Side-chain replacements in a nanobody directed at cytochrome c oxidase assembly factor 6 homolog

A helical surface that mixes charged and nonpolar side chains poses two problems for a binder: it must cover the hydrocarbon, and it must leave each charge with either a partner or access to water. The site examined here, on the cytochrome c oxidase assembly factor 6 homolog from Neoptera, was of this kind, with lysines and aspartates set among alanines and leucines.

Target sequence: MAVPDKERRQKCWDARDAYWKCLDDGSGERDQREDACKQLKQLLSDSCPPVWVKHFDRRYDYLKYKEKIEKHGYEQPHGVNSQM

Starting nanobody: QVQLQESGGGLVQAGGSLRLSCAASGSDVSRYSVTWYRQAPGKQREWVATMLSSGTTMYASSVEGRFTLSRDNAKNTVYLQMNSLKPEDTAVYYCNLLEKRRNYWGQGTQVTVSS

Predicted complex (target, then binder):
């Protein structure tokens, strides 16, 4: 897989950030938010190498999962500890 | 610090045209991805169109073919040309500039399309 030059990498990252912002700003389940942001997903796909797009999708999902786990664990110990 | 001023909204008959402006100060607008959003009363904010810093554009399907983004770097302004306006385009339109983790919003400009 050829690595994009500096300008093409920046365009790809900007498209990623725009798509991720659209997903974060939306409401509802991931599928519903993805449908609402589908044109920006197309822009990401047009701007980035395909293997990078797959990595970005996995990373977005991982970051949301990690955030959920940190909230869940933080809230569980925090709630128990506040009684103690 | 970056500041945005949106303008160009107003009342227009269906089928008419308006041009919205998003003028930036404090930084070059060309550094940012510029996005227009709109929000009608009682509805969630809707993505309308994005111009990446590279100049590449993408439009929501509901406005594609009718709306056109452009950028004038000398005036530090991004424009949204809105043609063939429909009553369903009625909303407050917001400009957003995005660079990595930072983003900036304008105050919004009202567009009202009467039938």
């Amino acid at each position: 897989m050829a690595v994009p030059d500096k300008e093409r990498r920046q365009k790809c990252w900007d498209a990623r950030d725009a798509y991720w912002k659209c997903l974060d700003d939306g409401s509802g389940e991931r599928d519903q938010r993805e449908d609402a942001c589908k044109q920006l997903k197309q822009l990401l796909s047009d701007s980035c190498p395909p293997v990078w797009v797959k990595h970005f999708d996995r990373r977005y999902d991982y970051l949301k999962y990690k955030e959920k786990i940190e909230k869940h664990g933080y809230e569980q110990p925090h709630g128990v500890n506040s009684q103690m | 610090q970056v500041q945005l001023q949106e303008s160009g909204g107003g009342l227009v008959q269906a089928g008419g045209s308006l041009r919205l402006s998003c003028a930036a100060s404090g930084s070059d607008v060309s550094r940012y991805s510029v996005t227009w959003y709109r929000q009608a009363p009682g509805k969630q904010r809707e993505w309308v169109a994005t111009m990446l810093s590279s100049g590449t554009t993408m439009y929501a399907s509901s406005v594609e073919g009718r709306f056109t983004l452009s950028r004038d770097n000398a005036k530090n302004t991004v424009y949204l040309q809105m043609n063939s306006l429909k009553p369903e385009d009625t909303a407050v339109y917001y400009c957003n500039l995005l660079e990595k983790r930072r983003n900036y919003w304008g105050q919004g400009t009202q567009v009202t399309v009467s039938s």

All structures and effects described here came from computational prediction and assessment of the interface, and none was measured. Each round altered the best design so far, called the parent. Residues are numbered sequentially along each chain, not by an antibody scheme, and belong to the nanobody unless marked as the target's.

1. Tyrosine in place of Met58 greatly reduced predicted binding. In the starting design, this CDR2 methionine lay against target Gln39 and Leu43, whereas the variant could not be placed reliably on the target. A rigid aromatic ring may have been unable to fit where the flexible methionine did.

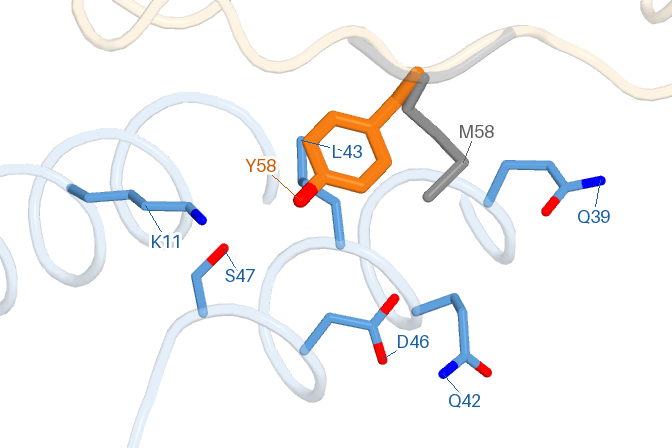
Tyrosine (orange) in place of Met58 (gray), overlaid on the parent's pose, with target residues including Gln39 and Leu43 in blue. The close-ups each come from a single predicted structure, whose polar contacts are dashed; some don't hold up in repeat predictions, and the text doesn't count them.

2. Arginine in place of Thr56 gave a much poorer predicted binder. The CDR2 threonine had rested against target Lys11 and formed a hydrogen bond with it, and no dependable complex emerged with arginine. Setting a long, positively charged side chain beside a lysine probably introduced repulsion as well as crowding.

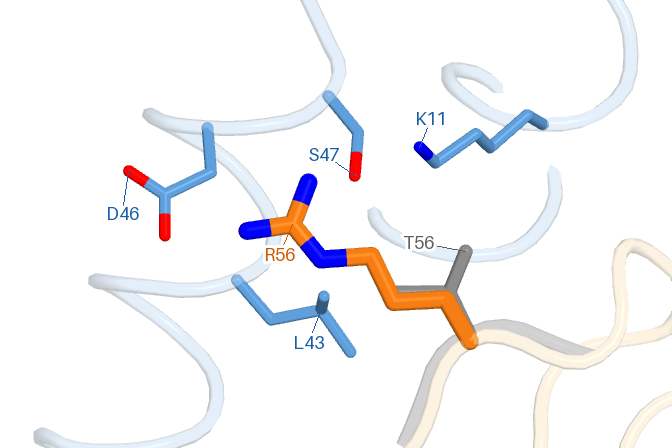
Arginine in place of Thr56, overlaid on the parent's pose, with target Lys11, Leu43, Asp46 and Ser47.

3. With threonine in place of Ser33, predicted binding was improved. This CDR1 serine had only grazed target Asp14, while threonine brushed both Asp14 and Ala18 of the target. Threonine keeps the hydroxyl and adds a methyl group, which may have filled a little space beside the alanine. The variant became the parent.

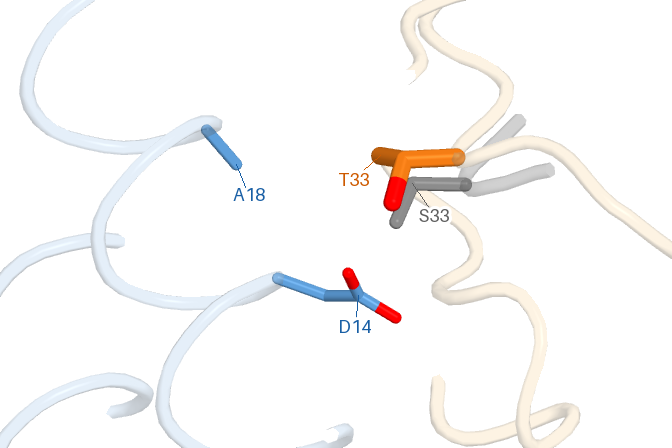
Threonine in place of Ser33, with target Asp14 and Ala18.

4. Tyrosine in place of Asn96, together with proline in place of Leu98, had a strongly negative predicted effect. In the parent's CDR3, Leu98 lay against target Asp17 and Lys21, and Asn96 just reached that lysine. The variant had no well-defined position on the target. Proline could have distorted the loop, or tyrosine crowded it, but the two effects could not be separated.

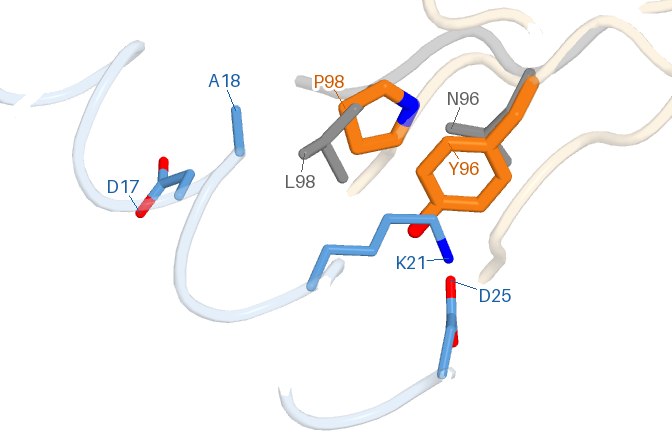
Tyrosine in place of Asn96 and proline in place of Leu98, overlaid on the parent's pose, with target Asp17, Ala18, Lys21 and Asp25.

5. Tyrosine in place of Met58, now in the parent carrying Thr33, sharply reduced predicted binding. Methionine had contacted target Gln39, Leu40 and Leu43. The variant docked differently, with tyrosine against target Ala18, Lys21, Cys22 and Leu40 and hydrogen-bonded to target Asp25. These contacts looked attractive on their own, but the change of pose suggested that the original arrangement could not accommodate the ring.

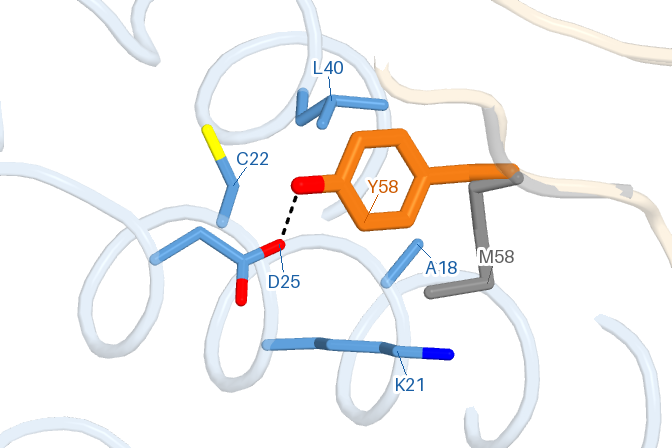
Tyrosine in place of Met58, with the parent overlaid on the variant's pose, beside target Ala18, Lys21, Cys22, Asp25 and Leu40.

6. The predicted effect of histidine in place of Met58 was strongly negative. Where methionine had met target Gln39, Leu40 and Leu43, histidine yielded no trustworthy arrangement. Its ring is smaller than tyrosine's but still rigid and polar, and probably a poor match for the two target leucines.

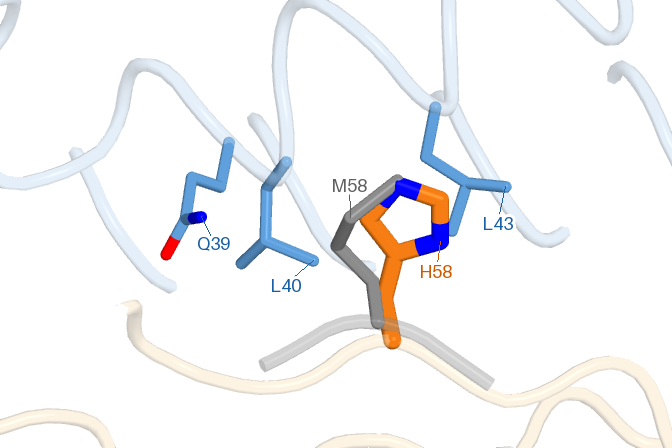
Histidine in place of Met58, with target Gln39, Leu40 and Leu43.

7. Methionine in place of Leu52 and threonine in place of Ser53 made a far poorer predicted binder. In CDR2, Leu52 had nestled among target Lys11, Asp14, Ala15 and Leu43, and Ser53 had hydrogen-bonded to target Asp14. The variant's placement was uncertain. Both replacements are conservative, so this segment appeared sensitive to side-chain shape, although either one could have been responsible.

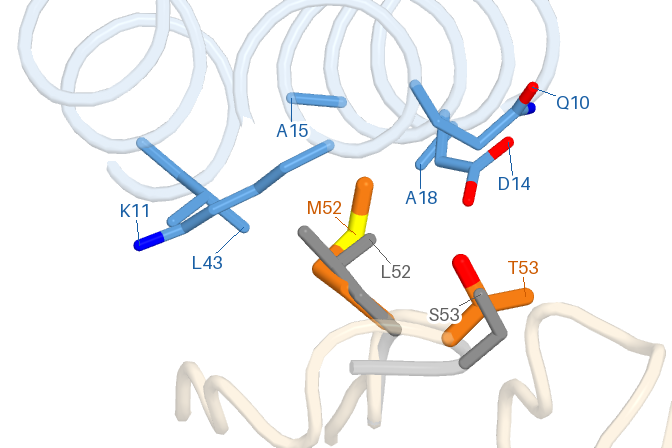
Methionine in place of Leu52 and threonine in place of Ser53, overlaid on the parent's pose, with target residues including Lys11, Asp14, Ala15 and Leu43.

8. With lysine in place of Thr56, predicted binding was greatly reduced. The parent's threonine was a hydrogen-bonding partner for target Lys11, and the variant gave no reliable complex. Lysine thus behaved as arginine had, supporting the inference that a long cationic side chain was unsuitable next to the target's own positive charge.

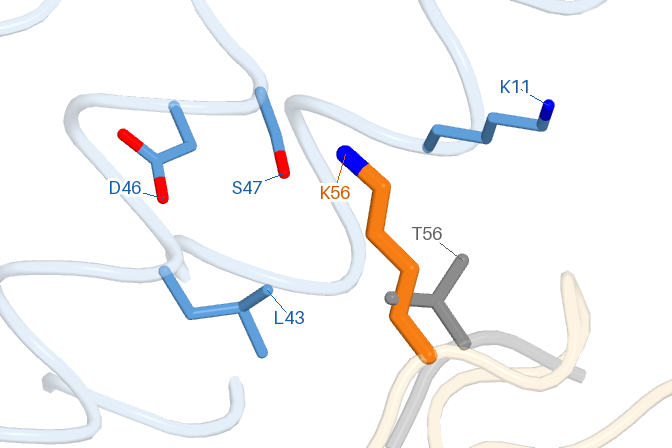
Lysine in place of Thr56, with target Lys11, Leu43, Asp46 and Ser47.

9. Tyrosine in place of both Thr33 and Ser53 had a large negative predicted effect. Thr33 had lightly touched target Asp14 and Ala18, and Ser53 had hydrogen-bonded to the same aspartate. No convincing docking was found for the variant. Two large rings near one target residue probably overfilled the space, though neither was tested alone.

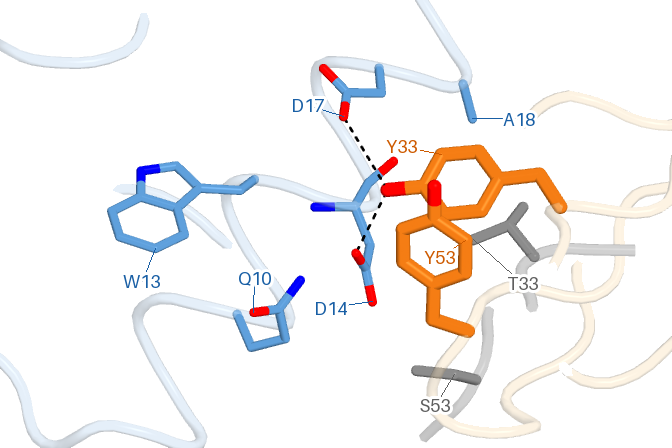
Tyrosine in place of both Thr33 and Ser53, with target residues including Trp13, Asp14 and Ala18.

10. Histidine in place of Ser53 produced a much poorer predicted binder. Histidine retained a hydrogen bond to target Asp14 and also pressed against that residue, so the contacts did not explain the loss. Preserving the hydrogen bond was evidently not enough to stand in for the small serine.

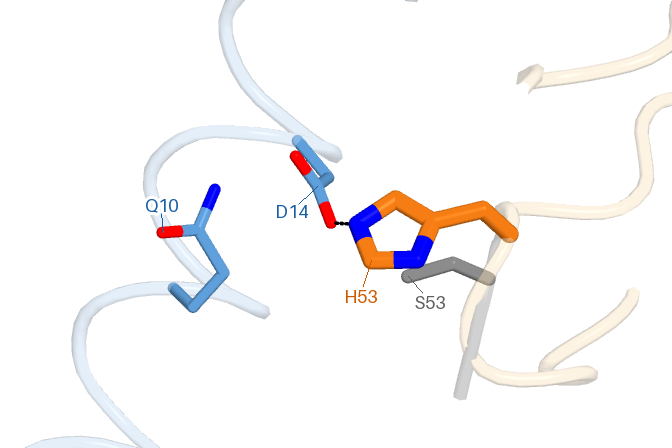
Histidine in place of Ser53, with target Gln10 and Asp14.

11. Leucine in place of Thr50, combined with glutamine in place of Asn103, improved predicted binding. In CDR2, Thr50 had sat against target Leu40, whereas leucine made light contact with target Ala18, Leu40 and Leu43. In CDR3, glutamine kept asparagine's contact with target Lys21 and added a hydrogen bond to it. Framework Tyr37 also gained packing and a hydrogen bond with that lysine, and the Tyr59 backbone bonded to target Gln39, while Gln44 and Trp47 lost their packing with target Ser27 and Cys22, respectively. A better match to the nonpolar patch, the longer reach of the amide, or both may have helped. Both replacements were carried forward.

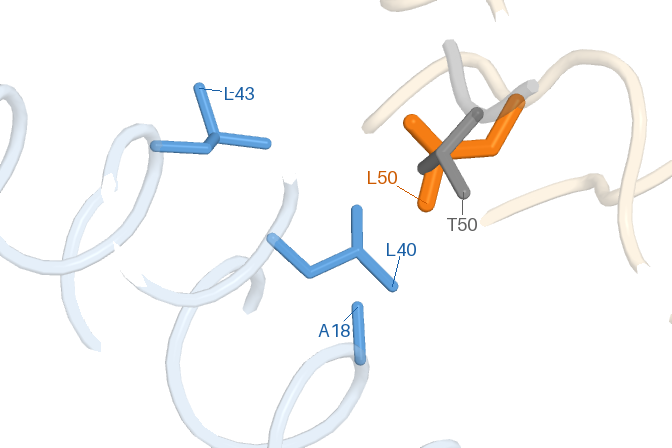
Leucine in place of Thr50, with target Ala18, Leu40 and Leu43.

12. Isoleucine in place of Thr33 and phenylalanine in place of Tyr59 reduced predicted binding. Isoleucine sat more closely against target Asp14 than threonine had, and CDR2 position 59 kept its backbone hydrogen bond to target Gln39. The Ser53 backbone gained a bond to target Asp14, but Leu52 no longer packed against target Ala15. Pressing hydrocarbon onto a carboxylate may have been costly, although a contribution from the missing tyrosine hydroxyl could not be excluded.

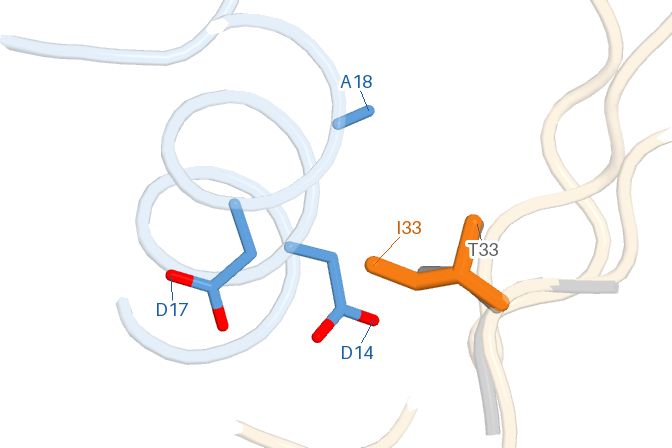
Isoleucine in place of Thr33, with target Asp14, Asp17 and Ala18.

13. Alanine in place of Met58 gave a better predicted binder. Methionine had leaned on target Leu43, while alanine only skimmed target Leu40 and Leu43. Framework Trp47 gained a hydrogen bond to the backbone of target Ala36. Meanwhile, Tyr37 lost its packing against target Lys21, and the backbones of Tyr59 and Ser61 lost their bonds to target Gln39. Taken with the tyrosine and histidine results, this suggested that space at position 58 was limited and that less bulk let neighbouring residues settle more favorably. Ala58 was retained in the parent.

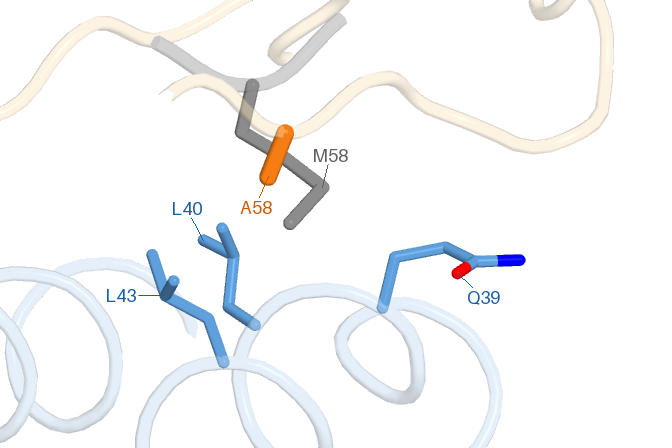
Alanine in place of Met58, with target Gln39, Leu40 and Leu43.

14. For phenylalanine in place of Leu52 with threonine in place of Leu98, the predicted effect was strongly negative. Phenylalanine still met target Asp14 and Leu43 but exchanged target Ala15 for Ala18. Threonine scarcely reached target Lys21, whereas Leu98 had covered both that lysine and target Asp17. Also lost were the hydrogen bonds from Trp47 to target Ala36 and from Ser53 to target Asp14, and the packing of Thr56 against target Lys11. The ring may have displaced CDR2 while the shorter threonine left a gap, but their shares of the loss were unknown.

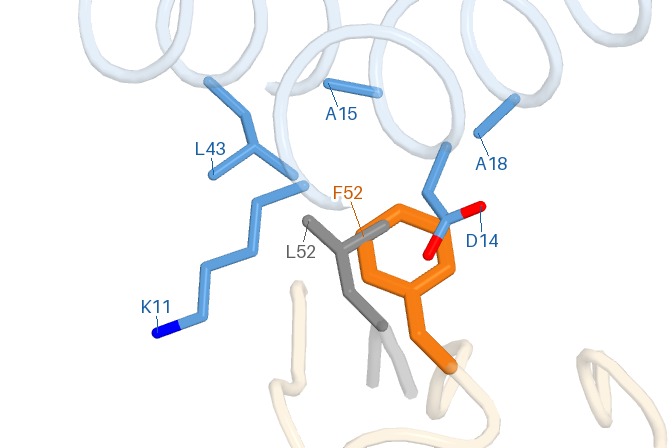
Phenylalanine in place of Leu52, with target Lys11, Asp14, Ala15, Ala18 and Leu43.

15. Threonine in place of Ser54 made a poorer predicted binder. Both side chains lay against target Lys11 from this CDR2 position, so the contacts offered no clear cause. The added methyl group may have suited the local loop shape less well.

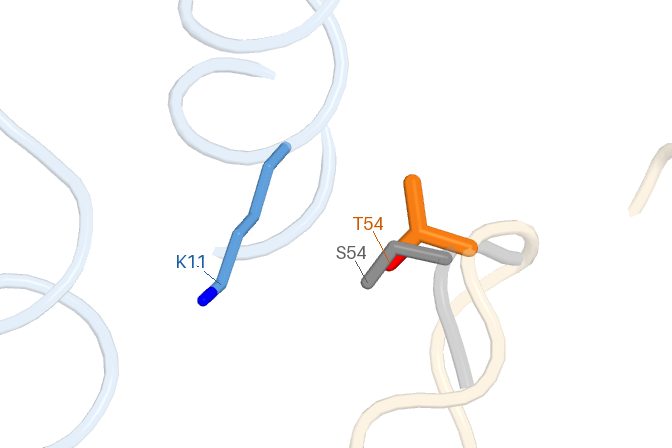
Threonine in place of Ser54, with target Lys11.

16. Glutamine in place of Glu99 and glycine in place of Lys100 left predicted binding essentially unchanged. Neither residue at position 99 made a consistent contact, and position 100 only brushed target Asp17 before and after. These CDR3 side chains appeared to contribute little to the interface, and the parent was kept.

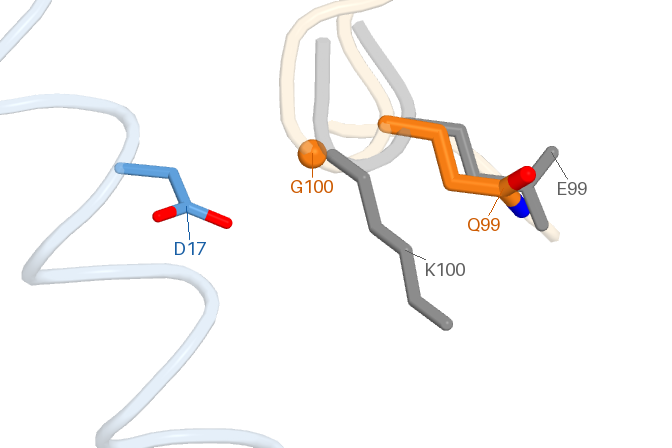
Glutamine in place of Glu99 and glycine in place of Lys100, with target Asp17.

17. With tyrosine in place of both Leu52 and Leu98, predicted binding was greatly reduced. Leu52 had fitted against target Asp14, Ala15 and Leu43, and Leu98 against target Asp17 and Lys21. The variant could not be positioned with any certainty. As in round 14, both leucines changed together, and one or both sites probably lacked room for an aromatic ring.

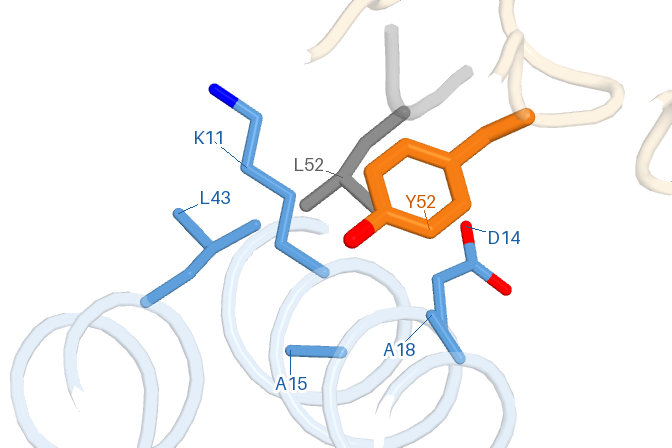
Tyrosine in place of Leu52, with target Lys11, Asp14, Ala15, Ala18 and Leu43.

The best design was the one from round 13, with threonine in place of Ser33, leucine in place of Thr50, alanine in place of Met58 and glutamine in place of Asn103. It was a far better predicted binder than the starting nanobody, and its interface was modelled with confidence.

Final nanobody: QVQLQESGGGLVQAGGSLRLSCAASGSDVSRYTVTWYRQAPGKQREWVALMLSSGTTAYASSVEGRFTLSRDNAKNTVYLQMNSLKPEDTAVYYCNLLEKRRQYWGQGTQVTVSS

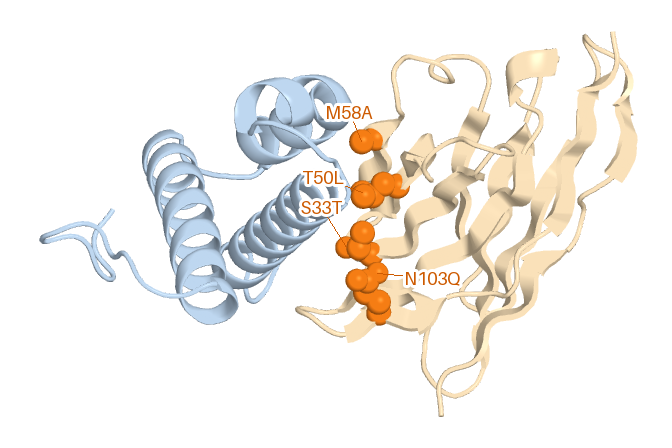
The whole final complex, with the target in pale blue, the nanobody in pale orange and the side chains that differ from the start as orange spheres.

Overall, the predictions favored aliphatic packing bordered by neutral hydrogen-bonding groups. Leu52 lay against target Asp14, Ala15 and Leu43, Leu98 against target Asp17 and Lys21, and Leu50 against target Leu40. Framework Trp47 covered target Gln39 and Leu40 and bonded to the backbone of target Ala36. The target's charges were met by small hydroxyl residues in CDR2, with Ser53 at target Asp14 and Ser54 and Thr56 at target Lys11. Farther along the helix, Gln103 hydrogen-bonded to target Lys21, and Tyr37 to target Lys21 and Asp25. Threonine at position 33 and alanine at position 58 were each favored individually, whereas Leu50 and Gln103 were supported only as a pair.

The predictions disfavored rings at position 58, long positive side chains at position 56, and the larger residues tried at positions 53 and 54. Every variant that replaced Leu52 or Leu98, or enlarged Thr33, also fared worse, though always with a second replacement present. The favored binder kept those two leucines, offered uncharged polar partners to the target's lysines and aspartates, and stayed small at positions 53, 54, 56 and 58.